# Shaping a minibinder against OsmC

Our target was the bacterial osmotically inducible protein OsmC: MVRINLQYEGDLRVRAEHAPSGVTLKTDAPVDNQGKAASFSPTDLVATGLGSCMAASMGIVARREGIDLKGMSIEVNKIMSQDPPRRIDTLEVELKIPTRPDSDKIALLEETALHCPAAKSIHPQIKMKVNFHWGT

We started from this 76-residue minibinder: GKEPFSLDAVLADARRRLRRAFKKLEGKDHDDEVALRIFDRVMDRLYDRFDIGDDEADEVHALVFSTNFYTRKAYR

The predicted pose of the binder on its target:
Amino acid sequence: MVRINLQYEGDLRVRAEHAPSGVTLKTDAPVDNQGKAASFSPTDLVATGLGSCMAASMGIVARREGIDLKGMSIEVNKIMSQDPPRRIDTLEVELKIPTRPDSDKIALLEETALHCPAAKSIHPQIKMKVNFHWGT
Amino acid sequence: GKEPFSLDAVLADARRRLRRAFKKLEGKDHDDEVALRIFDRVMDRLYDRFDIGDDEADEVHALVFSTNFYTRKAYR
């Protein structure tokens, strides 16, 4: 069990503390949801969690396979629904990996990312559109 | 109770269970959903047997998934 402590600070702002480490972050509502867009919104953190989890899962497997993923960059585009209820419609993920291992390792690492714990945890109606760019 | 966590012991048990499951499917047509259900079932059994904490969970998930991937390929 990991405890996260949150406090509402008013003006749609929330402070969160990761209790084991003491690390903190803040959220703000996006401008189109009456916020100031001064930080990550709550749904931005969902998108960030997916990208981060893909990278970490790939890193675990790559380390065992002797593959160095350092320098991998990930862009996540969060697309909100245009229809009710307000929700994340699509998460577009672009991964750029500066190395190109053999095809079996590529297949393994791609499948690892697509089935990481965060990908398994997000609402199944969210469309994941994931593209991997090896050797870039 | 549960056995204390050991990554080597967890992976050895996972490998044994995955080999058993995919050997039963050898020579049979099966899709990705079947392989994912096998993975989920094996993960449930590992959590039943071993004291897998939050600090180990992501590593166990990724390495058991990689074992599932290779084992599936070996029994095609």

Let's get our bearings at the site. The binder's third helix lay against two helical stretches of the target, one around I60 to E65 and the other from D104 to K120, and reached the target's M1 and V2. From the binder's second helix, L36 rested on target H115 and D40 formed a salt bridge with target K120.

All the structures and binding effects I'll describe were computed, with nothing measured. Each variant was built on, and compared with, the best design so far, which I'll call the template.

## The two ends of helix 3

The first variant combined F39E in helix 2 with F69M in helix 3, and predicted binding was severely impaired. Binder F69 had rested against target A107, L108 and E111, while F39 only grazed target K120. Afterwards the binder could not be placed reliably, and we can't say which change was responsible.

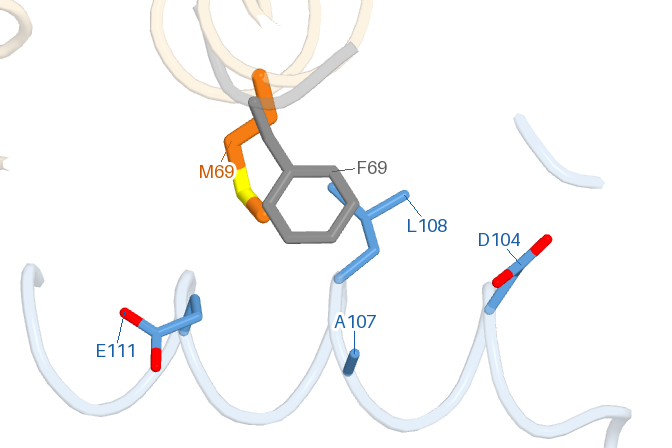
The F69M change beside target D104, A107, L108 and E111, with the old side chain in gray, the new one in orange and target residues in blue. Throughout, dashed lines are the polar contacts of just the one model drawn; the text goes by what most predictions agree on, which may be fewer bonds.

R15E in helix 1, together with Y70R in helix 3, was expected to leave binding about as it was, so the template stayed. Binder R15 had sat near the like charge of target R64, and glutamate removed that encounter. Binder Y70 had hydrogen-bonded to target E65 and K105 and leaned on L108; arginine made a salt bridge with E65 but brought positive charge near K105. Gains and losses may have cancelled.

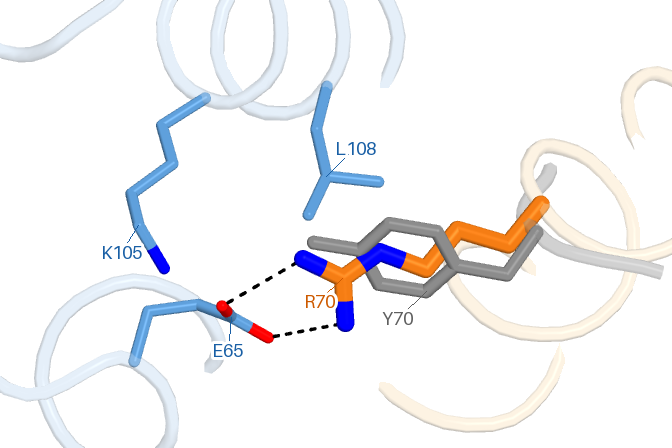
The Y70R change, with target E65, K105 and L108.

In silico, F39Y in helix 2 with D54V in helix 3 sharply lowered affinity for the target. Binder D54 had touched target M1 and V2 and hydrogen-bonded to the M1 backbone, a bond that valine's side chain cannot make. But no trustworthy complex emerged, and the change at F39 may also have contributed.

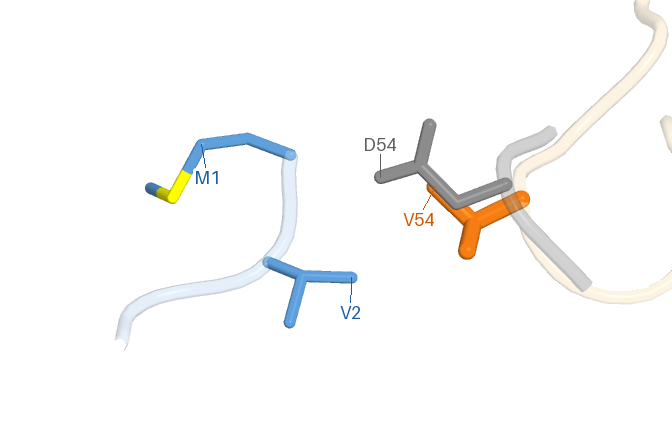
The D54V change next to target M1 and V2.

## The middle of helix 3 and positions off the contact face

The variant carrying S66R and T67I, both in helix 3, was predicted to gain affinity, and it became the template. Binder S66 had reached only target V61. The longer arginine lay along target V61, R64 and L108 and formed a salt bridge with E65. Elsewhere, binder H61 picked up contact with target K120, and binder E59 lost its salt bridge to target R63. Position 67 made no lasting contact before or after, so the arginine is the likelier explanation, though the two changes were never introduced separately.

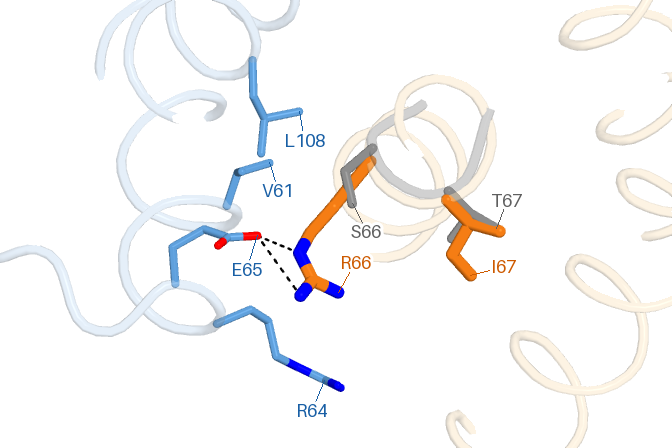
The S66R and T67I changes, with target V61, R64, E65 and L108.

With D13E and R15E in helix 1, the next variant was modelled as a better binder than the template, and both changes were carried forward. Neither position held a steady contact with the target in this template or in the variant, so the contacts don't explain the gain. A longer-range effect of charge is one possibility.

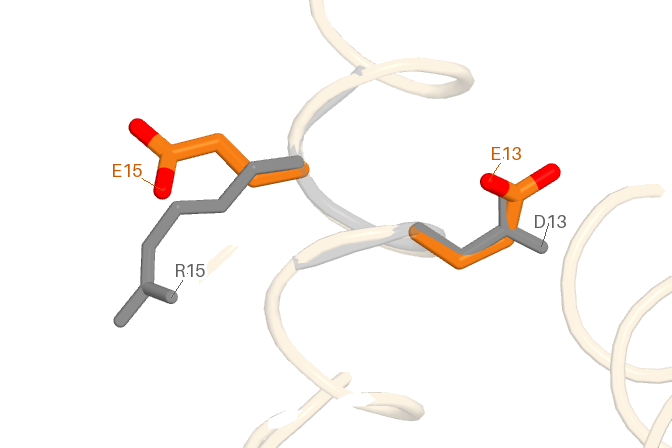
The R15E and D13E changes, with no target residue near enough to draw.

Under N68Y, in helix 3, computed binding was improved, and this variant became the template. Neither the asparagine nor the tyrosine consistently touched the target. Perhaps tyrosine steadied the helix, since asparagine is a poor helix former, but that is only an inference.

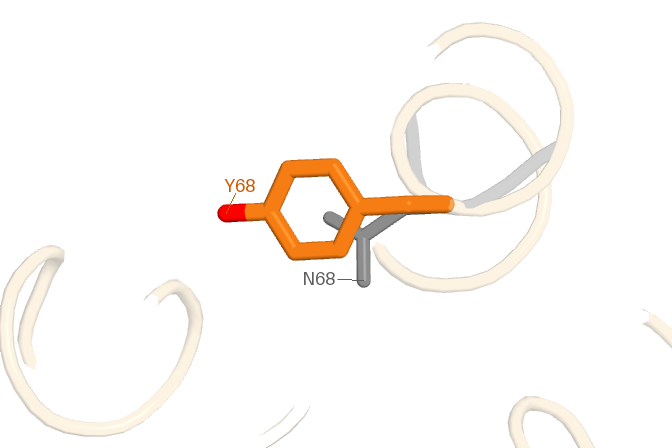
The N68Y change, with no target residue within drawing distance.

## The aromatic face of helix 3

F65A with Y70V, both in helix 3, was expected to weaken binding greatly. Binder F65 had covered target E111, T112 and H115, and Y70 had supplied packing as well as hydrogen bonds to target E65 and K105. With both rings gone, the binder had no dependable position, presumably because the small replacements could not fill the space.

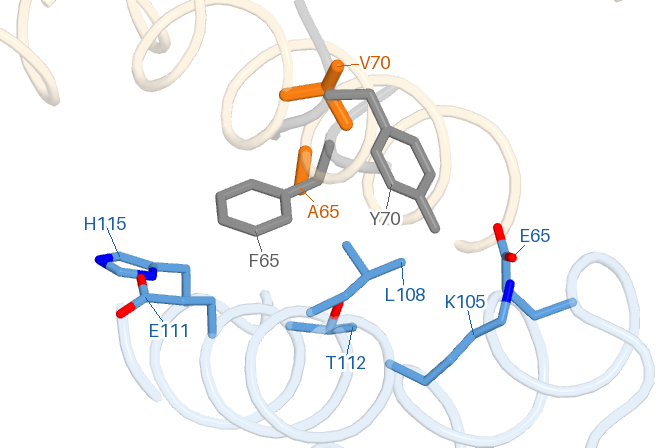
The Y70V and F65A changes, with target E65, K105, L108, E111, T112 and H115.

In silico, R66Y in the middle of helix 3 lowered affinity, so we kept the arginine. Tyrosine still lay against target V61, R64 and L108, but it offered target E65 a hydrogen bond in place of a salt bridge. Binder Y70 also lost its hold on E65. That suggests this spot preferred a flexible, positive side chain that could share the glutamate with its neighbour.

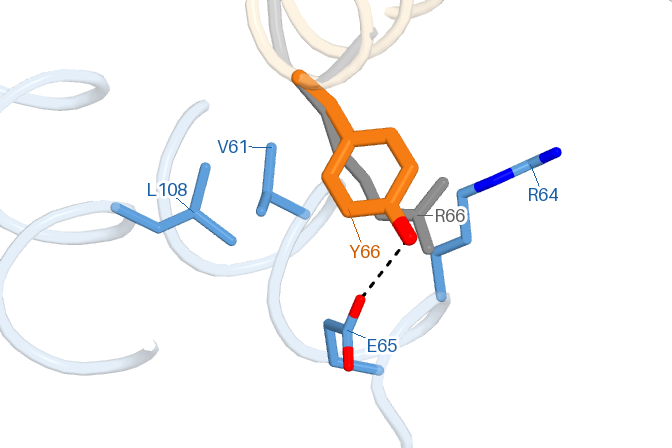
The R66Y change among target V61, R64, E65 and L108.

One turn along the helix, the F69Y variant was predicted to keep roughly the template's affinity, and it was not adopted. The ring stayed on target A107 and L108, although contact with E111 dropped away. Apparently either aromatic side chain could cover this small hydrophobic patch.

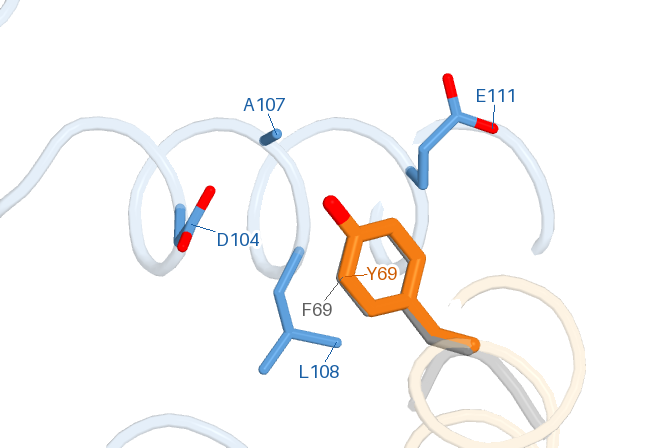
The F69Y change, with target D104, A107, L108 and E111.

At the same position, the F69G variant was modelled as a far worse binder than the template. Glycine left no side chain to cover target A107 and L108, and no reliable complex was found. Lost packing is a plausible cause, though glycine also tends to loosen a helix.

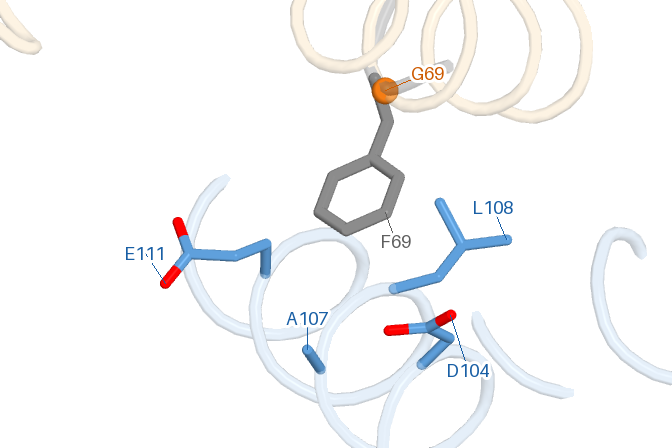
The F69G change, with target D104, A107, L108 and E111.

## The rim and centre of the contact face

Under D54T and K73S, at opposite ends of helix 3, predicted binding was impaired. Threonine kept the hydrogen bond to the backbone of target M1 and the contact with V2, but no longer packed against M1. Binder K73, originally salt-bridged to target D104, by now only brushed it, and serine made no lasting contact. Either small loss could have mattered.

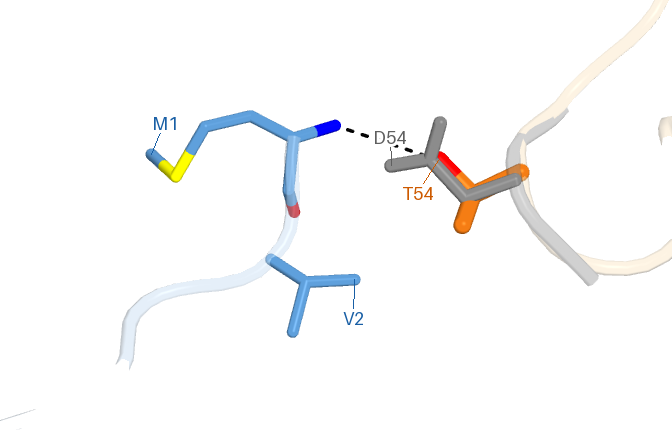
The D54T change beside target M1 and V2.

F65N, in the middle of helix 3, was expected to weaken binding substantially. Where the phenylalanine had pressed against target E111, T112 and H115, asparagine hardly reached them, and binder Y70 lost its hydrogen bond to target K105. Notice that this change came alone. Polar as those target residues are, they seemed to need a broad nonpolar ring lying across them.

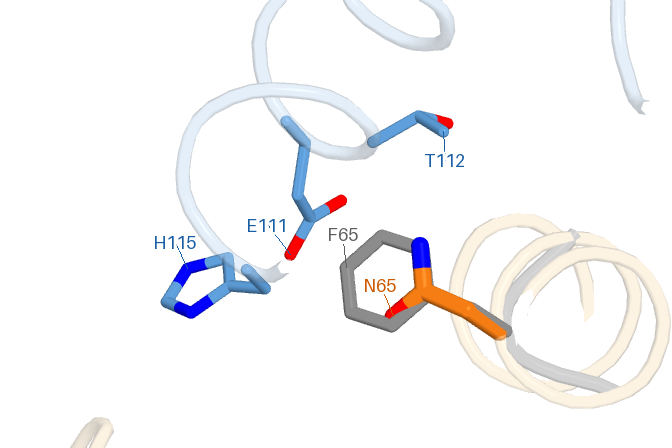
The F65N change facing target E111, T112 and H115.

In silico, F39M in helix 2 with K73Y near the end of helix 3 lowered affinity by a wide margin. The original residues had only skimmed target K120 and D104, respectively, yet the variant could not be positioned with confidence. Such light contacts don't account for that. F39 might have supported the binder's own fold, but it was never changed alone.

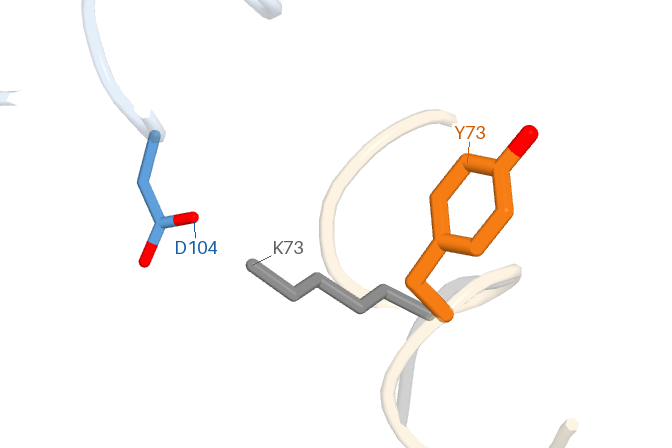
The K73Y change near target D104, with the variant laid onto the earlier design's pose.

## Around target I60 and P117

The L63Q variant, in helix 3, was predicted to lose affinity. Glutamine sat against target I60 and R64 just as leucine had, and binder R66 even gained packing with target E65. The likely difference was chemical: a polar amide is a poorer partner for an isoleucine and the hydrocarbon stem of an arginine.

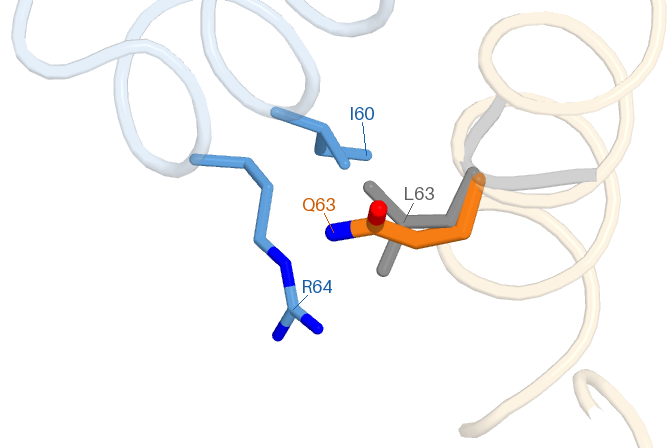
The L63Q change against target I60 and R64.

A turn earlier in the helix, the E59D variant was modelled as about as good a binder as the template, which we retained. Binder E59 had by then regained its salt bridge with target R63, whereas the shorter aspartate merely grazed target I60. That bridge probably contributed little.

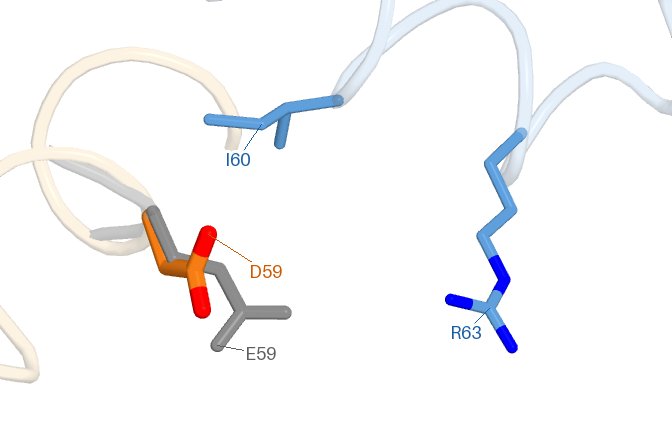
The E59D change, with target I60 and R63.

Under F50Y in a loop and H61Y in helix 3, computed binding was essentially preserved, and the template stood. Binder position 50 had no steady contact either way. Like the histidine, Y61 hydrogen-bonded to the backbone of target H115 and rested on P117, while also reaching C116. Either ring, with its polar group, seemed able to do the job.

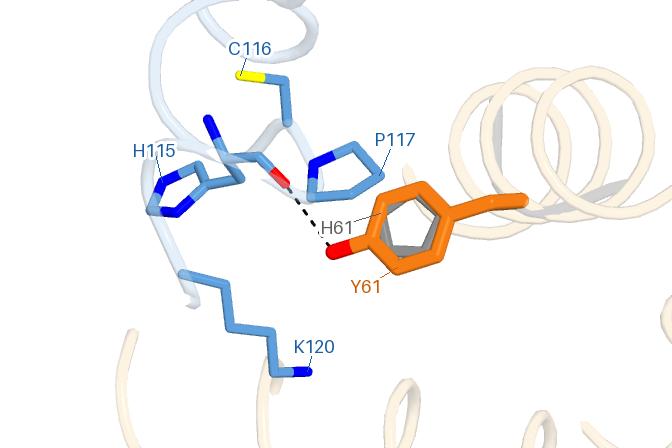
The H61Y change, with target H115, C116, P117 and K120.

## The interface as a whole

The best design carried D13E, R15E, S66R, T67I and N68Y. It was predicted to bind far better than the starting design, with a confidently modelled interface.

Here is its sequence: GKEPFSLDAVLAEAERRLRRAFKKLEGKDHDDEVALRIFDRVMDRLYDRFDIGDDEADEVHALVFRIYFYTRKAYR

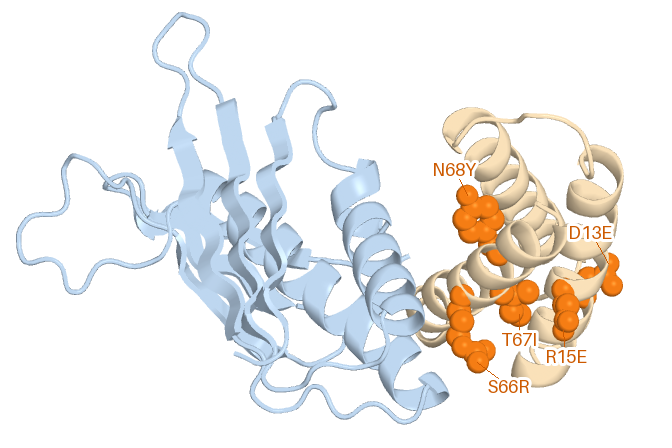
The whole final complex, with the target in pale blue, the binder in pale orange and side chains that differ from the start as orange spheres.

So what did this target want? The predictions favored a binder helix presenting large side chains: phenylalanine at 65 across target E111, T112 and H115, phenylalanine or tyrosine at 69 over target A107 and L108, and leucine at 63 against target I60. They preferred arginine to tyrosine at binder position 66, where it shared target E65 with binder Y70.

Around that core, the favored design kept binder D54 and H61 bonded to the target's backbone, along with the untested contacts of L36 and D40. Aspartate at 59 and tyrosine at 61 were tolerated. Away from the contact face, the predictions favored tyrosine at 68 and the pair of glutamates at 13 and 15, for reasons the contacts did not reveal.

They argued against small or polar residues at binder position 65, glycine at 69 and a polar amide at 63. They also suggested caution with binder F39, D54 and K73: every variant that altered one of them fared worse, though always with a second change alongside.